Interviewer: The target is 4a-hydroxytetrahydrobiopterin dehydratase from Chytriomycetaceae, with this sequence: MSAITALATSEKSTILAPLLAAGWKLQPKDSNTPKAKEALTKTFHFSDFNEAFGFMTRVAIAAEKADHHPEWFNVYNRVEVLLTTHDAGNSVSKRDVDLATKMEEFASTQRK

The starting minibinder is: SFVERLIKAVEKLLKEEEIEEEDQQLVNRIKVLIRQIREIEDDDDDDDDDDEVREILVQALINLTKQLFKDDPEILEFLS

Co-folded model of the target and the binder:
């Protein structure tokens, strides 16, 4: 398995553009908070709990296959997601981009 | 500022140019980027960590706007 690395600065705008345009936000490392991490974040809203949990279930299966899991929180129809890669220096890596892309695919099939 | 001038230019293009129905998703994506940039600009917190995020968003905005108007050389030159 190749080393897990953060996205290169030169490729961030190109690789992240589809996700940013879909409503994902890039959280930067905070130089004033030593343990801060770079992350992709998004809050998803669905029509009810069944749709939110269905979304999370599909994501969970994909996350386990990829051996890469989100930090997330669910209340009723709302799912708050944070994606980051500890082994890439607490930065956004391709694994985060790939999982975020899967989340967009699954969300597109859920009722909102 | 340069960022605000860019945003206003893009918004003017979206308002004044004929945009095909098939491109409306791209228009919506451009609008999302504009909203994100403005949210950073509205934050009065003078945080240098936001500089990289702002640059990434601005470059994404330029790239998507060029994609929307890819068949219009006058607009592409204007965006250069």
């Amino acid at each position: 398995m190749s080393a897990i690395t953060a996205l290169a600065t030169s490729e961030k705008s190109t690789i992240l553009a589809p996700l940013l345009a879909a409503g994902w936000k890039l959280q930067p490392k905070d130089s004033n908070t030593p343990k801060a991490k770079e992350a992709l974040t998004k809050t998803f809203h669905f029509s009810d709990f069944n749709e939110a949990f269905g979304f999370m279930t599909r994501v969970a299966i994909a996350a386990e296959k990829a051996d890469h899991h989100p930090e997330w929180f669910n209340v009723y129809n709302r799912v708050e997601v944070l994606l980051t890669t500890h082994d890439a220096g607490n930065s956004v890596s391709k694994r985060d981009v790939d999982l975020a892309t899967k989340m967009e695919e699954f969300a597109s099939t859920q009722r909102k | 500022s340069f960022v605000e001038r860019l945003i206003k230019a893009v918004e003017k293009l979206l308002k004044e140019e004929e945009i095909e129905e098939e491109d409306q998703q791209l228009v919506n994506r451009i609008k999302v980027l504009i909203r994100q940039i403005r949210e950073i600009e509205d934050d009065d917190d003078d945080d240098d960590d936001d500089d990289e995020v702002r640059e990434i968003l601005v470059q994404a905005l330029i790239n998507l706007t060029k994609q929307l108007f890819k068949d219009d050389p006058e607009i592409l030159e204007f965006l250069s």

Designer: Every structure and every effect on binding we discuss is a computational prediction, not a measurement.

Interviewer: Is there any binding benefit from I56P?

Designer: None. It's predicted to be a severe liability. Ile56, in the binder's third helix, rests against the target's Lys12 and Ser13, and with proline there the binder can't be placed reliably. Proline lacks the backbone NH that a helix uses for hydrogen bonding, so it probably distorts the helix as well as removing the isoleucine's packing.

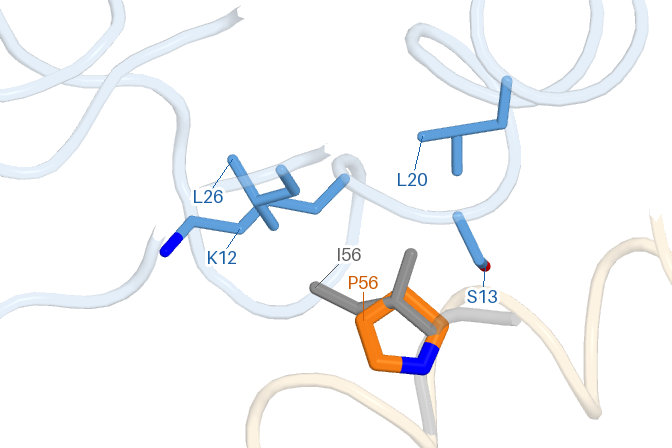
I56P overlaid on the earlier design's pose, with the old side chain gray, the new one orange, and target Lys12, Ser13, Leu20 and Leu26 blue. Here and below, any dashes link polar atoms that lie close in one sampled model; the text follows the consensus of the predictions, so the two can differ.

Interviewer: Which direction does the affinity move with L57A?

Designer: Downward, in the prediction. The binder's Leu57, also in the third helix, lies against target Leu20, which alanine only just reaches. The shorter side chain likely buries less of that hydrophobic surface.

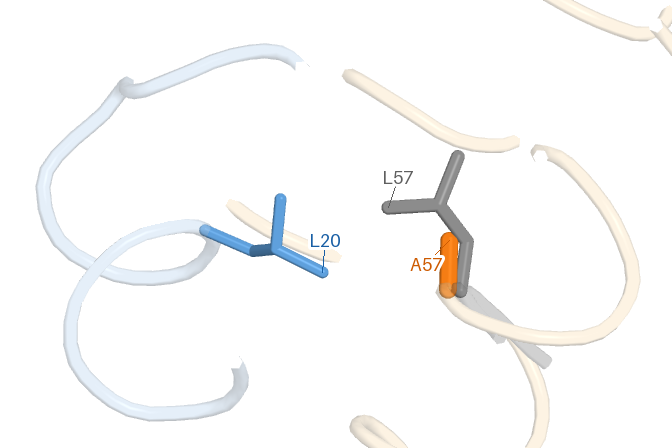
L57A beside target Leu20.

Interviewer: Does E39F improve binding to the target?

Designer: No, it makes predicted binding far worse. Glu39, in the binder's second helix, forms a salt bridge with Lys25 on a target strand. Phenylalanine has no charge to offer that lysine, and the mutant has no dependable bound arrangement. Both the lost charge and the bulky ring could contribute.

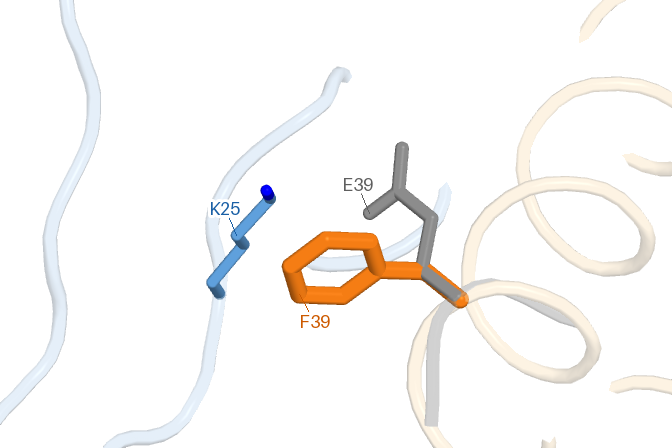
E39F overlaid on the earlier design's pose, near target Lys25.

Interviewer: Does binding gain anything from A60L?

Designer: Nothing, and the computed loss is large. Ala60, in the binder's third helix, sits against Ala17 on a target helix. With leucine, no convincing complex emerges. Two facing alanines let helices approach closely, so I suspect there's no room for a larger side chain.

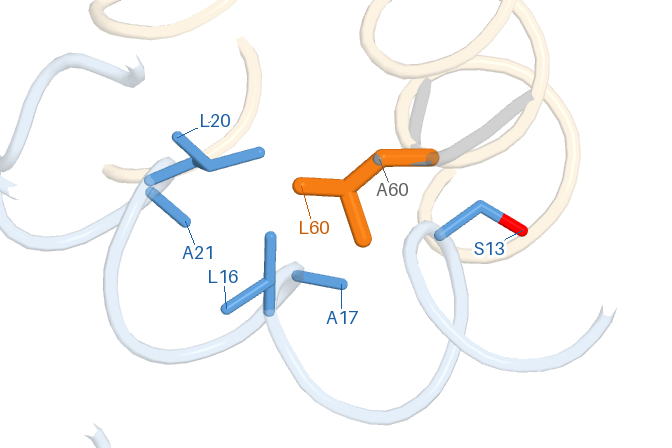
A60L overlaid on the earlier design's pose, with target Ser13, Leu16, Ala17, Leu20 and Ala21.

Interviewer: Where does D49I take the affinity?

Designer: It's predicted to fall. Asp49, in the binder's third helix, contacts the target's Pro28, Lys29 and Asp30 and hydrogen-bonds to the backbone of Ser31. Isoleucine keeps the packing and removes a negative charge near Asp30, but it can't make the hydrogen bond. A polar side chain seems to suit this loop despite the like charge.

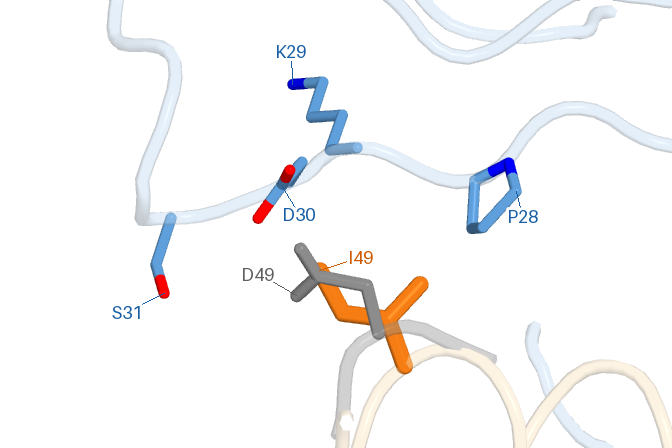
D49I with target Pro28, Lys29, Asp30 and Ser31.

Interviewer: Does R29Q make binding better?

Designer: Yes, predicted binding improves, and this mutant replaces the starting design as the running best. Position 29, in the binder's second helix, rests on target Ala21 whether it holds arginine or glutamine. The substitution shortens the side chain and removes a positive charge, but the contacts don't explain the gain.

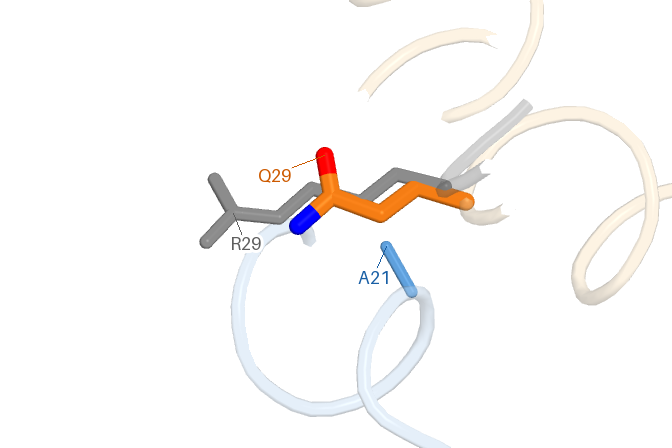
R29Q beside target Ala21.

Interviewer: With R29Q carried forward, is there any benefit from V53Y?

Designer: None. Modelled binding is far worse. Val53, in the binder's third helix, fits against the target's Leu26 and Pro28, whereas tyrosine keeps only Leu26. The binder's Asp49 also loses its packing against target Asp30, and its Glu52 is no longer close to target Glu38. That suggests the large ring displaces this stretch of helix.

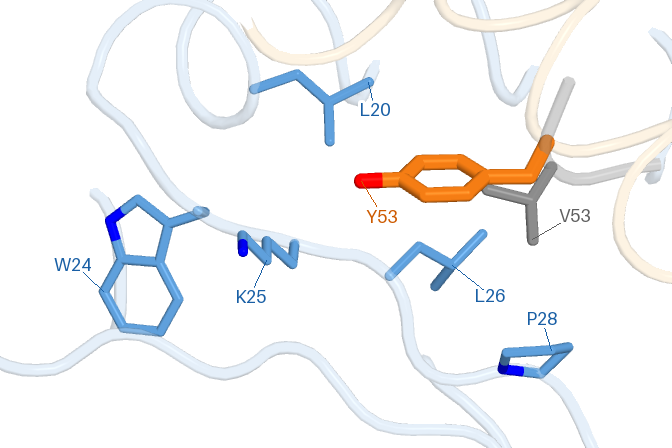
V53Y among target Leu20, Trp24, Lys25, Leu26 and Pro28.

Interviewer: Which way does the affinity go with N63Q?

Designer: Upward, by the prediction, so N63Q joins R29Q in the running best. Asn63, in the binder's third helix, just brushes target Thr14. Glutamine carries the same amide one carbon farther out and grazes Ser13, Thr14 and Ala17 on the target helix. The extra reach may help, although such light contacts are thin evidence.

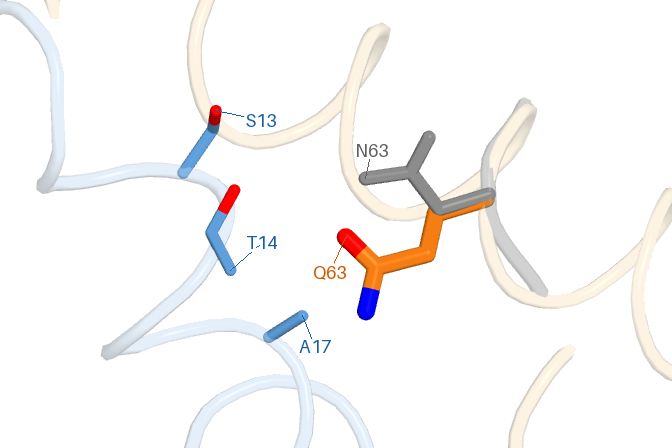
N63Q with target Ser13, Thr14 and Ala17.

Interviewer: Does L33M improve on that?

Designer: No, it's expected to weaken binding. Leu33, in the binder's second helix, covers the target's Leu20 and Ala21. Methionine touches both too, but elsewhere the binder's Asp49 loses its packing against target Pro28. Perhaps branched leucine seats the binder more precisely than flexible methionine does.

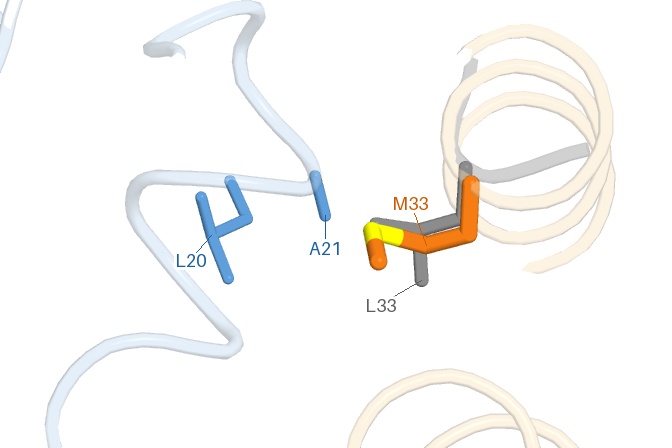
L33M beside target Leu20 and Ala21.

Interviewer: Is there a binding advantage to E52H?

Designer: None. It's a predicted liability. Glu52, in the binder's third helix, makes a salt bridge with target Lys12 while sitting near the like charge of target Glu38. Histidine, which is mostly neutral, makes a hydrogen bond to Lys12 instead. The charge pair appears to be worth more than any relief from Glu38.

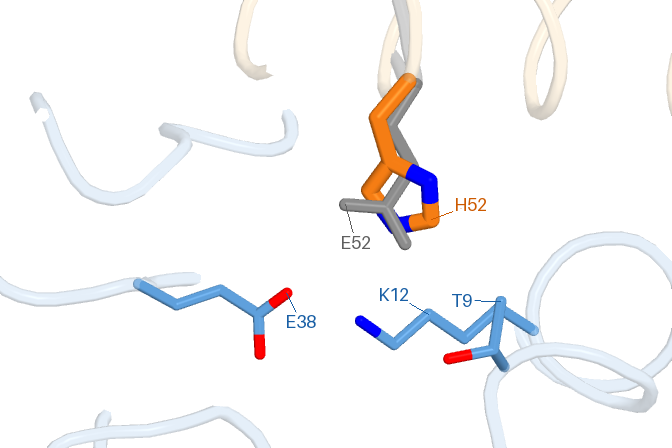
E52H with target Thr9, Lys12 and Glu38.

Interviewer: And which direction does affinity move with E52W?

Designer: Sharply downward, as computed. Tryptophan trades the salt bridge for packing against the target's Lys12, Leu26, Pro28 and Glu38, while the binder's Asp49 stops packing against target Asp30. Touching more residues needn't mean a better fit. As with histidine, the negative charge is gone, and the bulk may also disturb its neighbours.

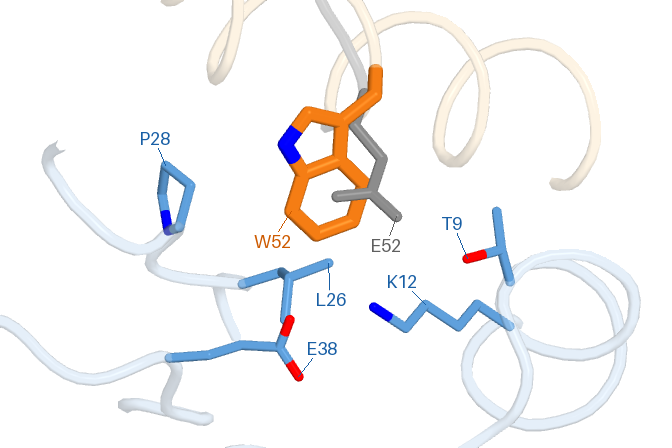
E52W among target Thr9, Lys12, Leu26, Pro28 and Glu38.

Interviewer: Does V53I strengthen binding?

Designer: No, predicted binding is weaker. Isoleucine meets the same target residues as valine, Leu26 and Pro28, so the contacts alone give no reason. Since one extra carbon hurts and tyrosine hurts much more, I infer that the space is about the size of valine.

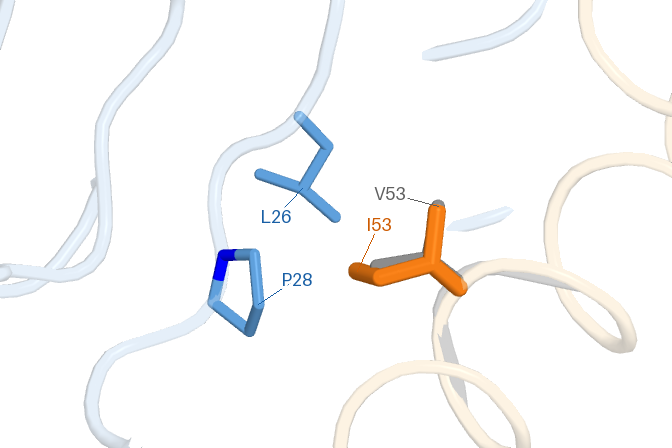
V53I beside target Leu26 and Pro28.

Interviewer: Any binding benefit from D49W?

Designer: None. It comes at a predicted cost. In the running best, the binder's Asp49 lies against the target's Pro28, Asp30 and Ser31 and hydrogen-bonds to the Ser31 backbone. Tryptophan finds no consistent contact with the target. Taken with the isoleucine result, this suggests the loop prefers a small polar partner to a hydrophobic one.

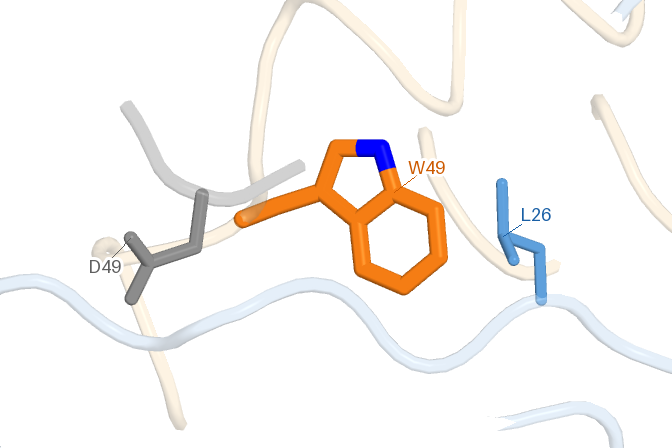
D49W with the old binder overlaid on the new pose, showing target Leu26.

Interviewer: How does the affinity respond to V32Y?

Designer: It drops steeply in the prediction. Val32, in the binder's second helix, leans on target Ala21, and the tyrosine mutant has no trustworthy placement on the target. A compact valine can nestle against an alanine, where a long aromatic side chain may hold the surfaces apart.

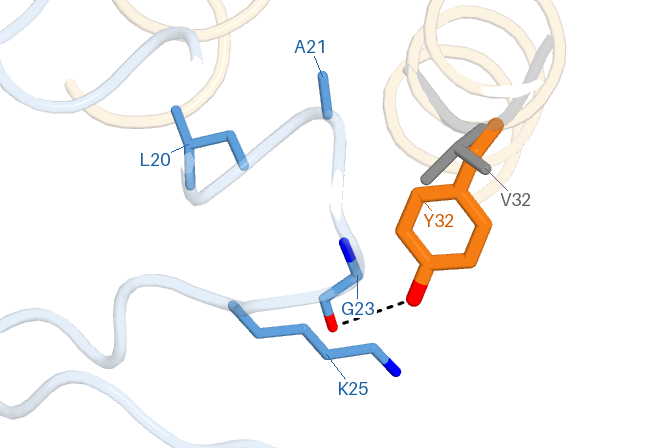
V32Y with target Leu20, Ala21, Gly23 and Lys25.

Interviewer: Does E52K improve binding?

Designer: No, it makes modelled binding worse. The salt bridge to target Lys12 disappears, and the new lysine settles on no target partner, not even the oppositely charged Glu38. Histidine, tryptophan and lysine all give up the negative charge facing Lys12, which is the likeliest shared cause of their losses.

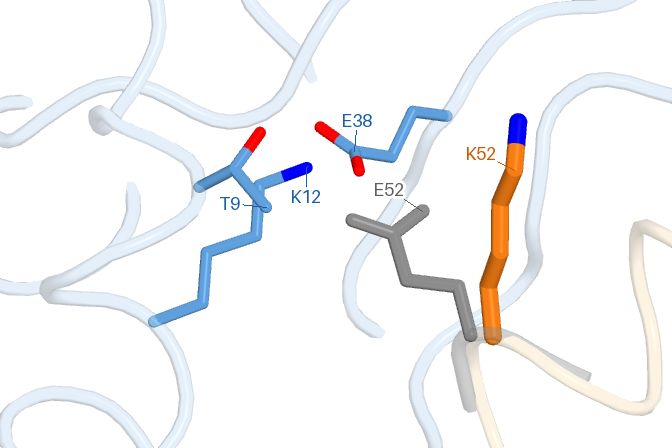
E52K with target Thr9, Lys12 and Glu38.

Interviewer: Does A60Y bring any benefit?

Designer: None. It's a major predicted setback. The original alanine fits against target Ala17, but with tyrosine the binder's position becomes uncertain, just as with leucine. An aliphatic and an aromatic replacement fare alike, which points to size as the problem.

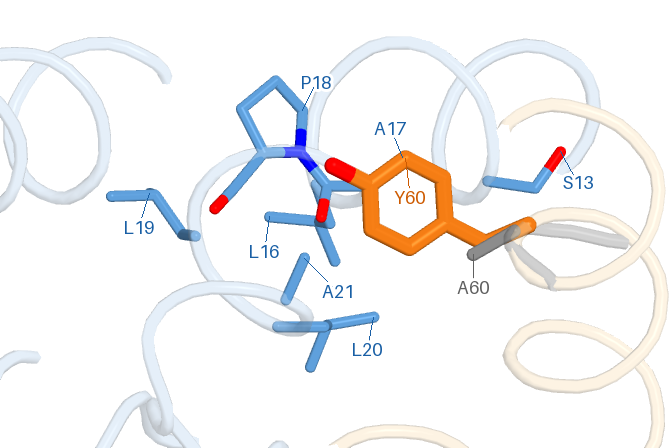
A60Y overlaid on the earlier design's pose, with target residues including Ser13, Leu16, Ala17 and Leu20.

Interviewer: Which way does E39K move the affinity?

Designer: Down, according to the prediction. The binder's glutamate pairs with target Lys25, while a lysine in its place hardly contacts that residue and carries the same charge. Phenylalanine also removes this salt bridge, so both results argue for an acidic side chain here.

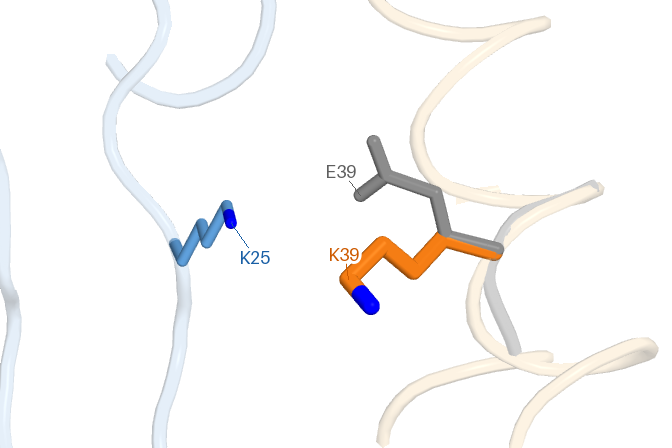
E39K beside target Lys25.

Interviewer: Does Q59G improve binding to the target?

Designer: Yes, it's a predicted improvement, and this mutant becomes the running best. By this stage Gln59, in the binder's third helix, only skims target Ser13, and glycine does the same. The difference shows at the binder's Ile56, which exchanges its packing against Ser13 for a backbone hydrogen bond to it. Removing the side chain may let the helices settle differently, enough to offset glycine's usual cost to helix stability.

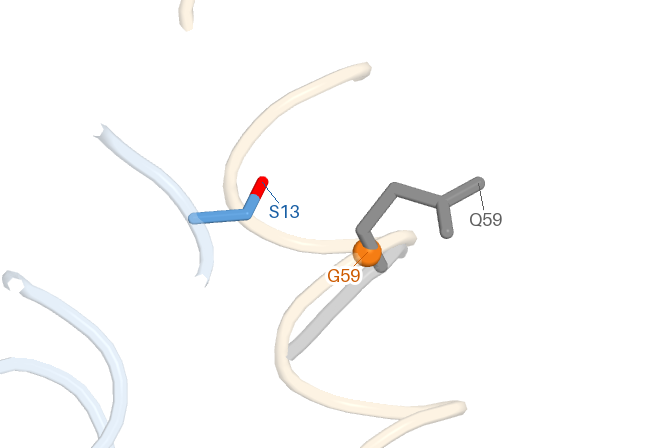
Q59G beside target Ser13.

Interviewer: Which design is best overall?

Designer: The one carrying R29Q/Q59G/N63Q. It's predicted to bind far better than the starting design, and its interface is modelled with confidence. Its sequence is: SFVERLIKAVEKLLKEEEIEEEDQQLVNQIKVLIRQIREIEDDDDDDDDDDEVREILVGALIQLTKQLFKDDPEILEFLS

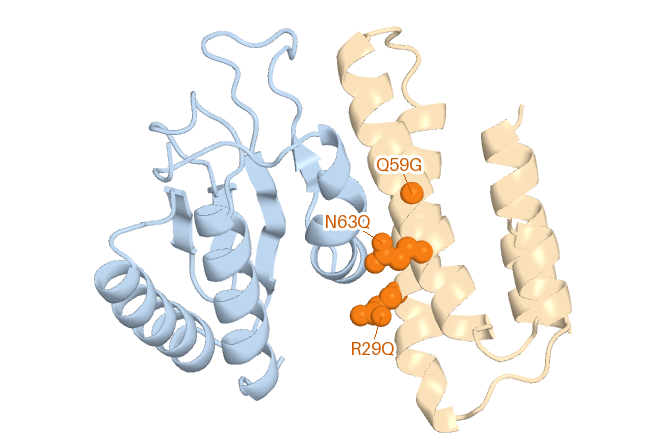
The whole final complex, with the target pale blue, the binder pale orange and the side chains that differ from the start as orange spheres.

Interviewer: So what does this target want from a binder?

Designer: The predictions favor two helices presenting a closely fitted hydrophobic patch. The binder's Val32, Leu33 and Leu57 together cover the target's Leu20 and Ala21. Its Val53 meets target Leu26 and Pro28, its Ile56 lies against target Lys12, and its Ala60 faces target Ala17. Size seems to matter in both directions: position 57 does better with leucine than alanine, while 60 favors alanine and 32 and 53 favor valine over the larger residues tried.

Around that patch, they favor glutamates at binder positions 39 and 52 to pair with the target's Lys25 and Lys12, respectively, and aspartate at 49 against the target loop. The binder's Gln36 hydrogen-bonds to the backbone of target Leu20 and Trp24, though no substitution tests it. The predicted gains come at the margins, from glutamine at binder positions 29 and 63 and glycine at 59.

Interviewer: And what should a binder avoid?

Designer: The predictions disfavor proline at binder position 56, bulky side chains at 32, 53 and 60, hydrophobic replacements at 49, and giving up either salt bridge. Even conservative substitutions such as L33M and V53I lower computed affinity. They favor keeping the central fit and both charge pairs, and making adjustments at the edges.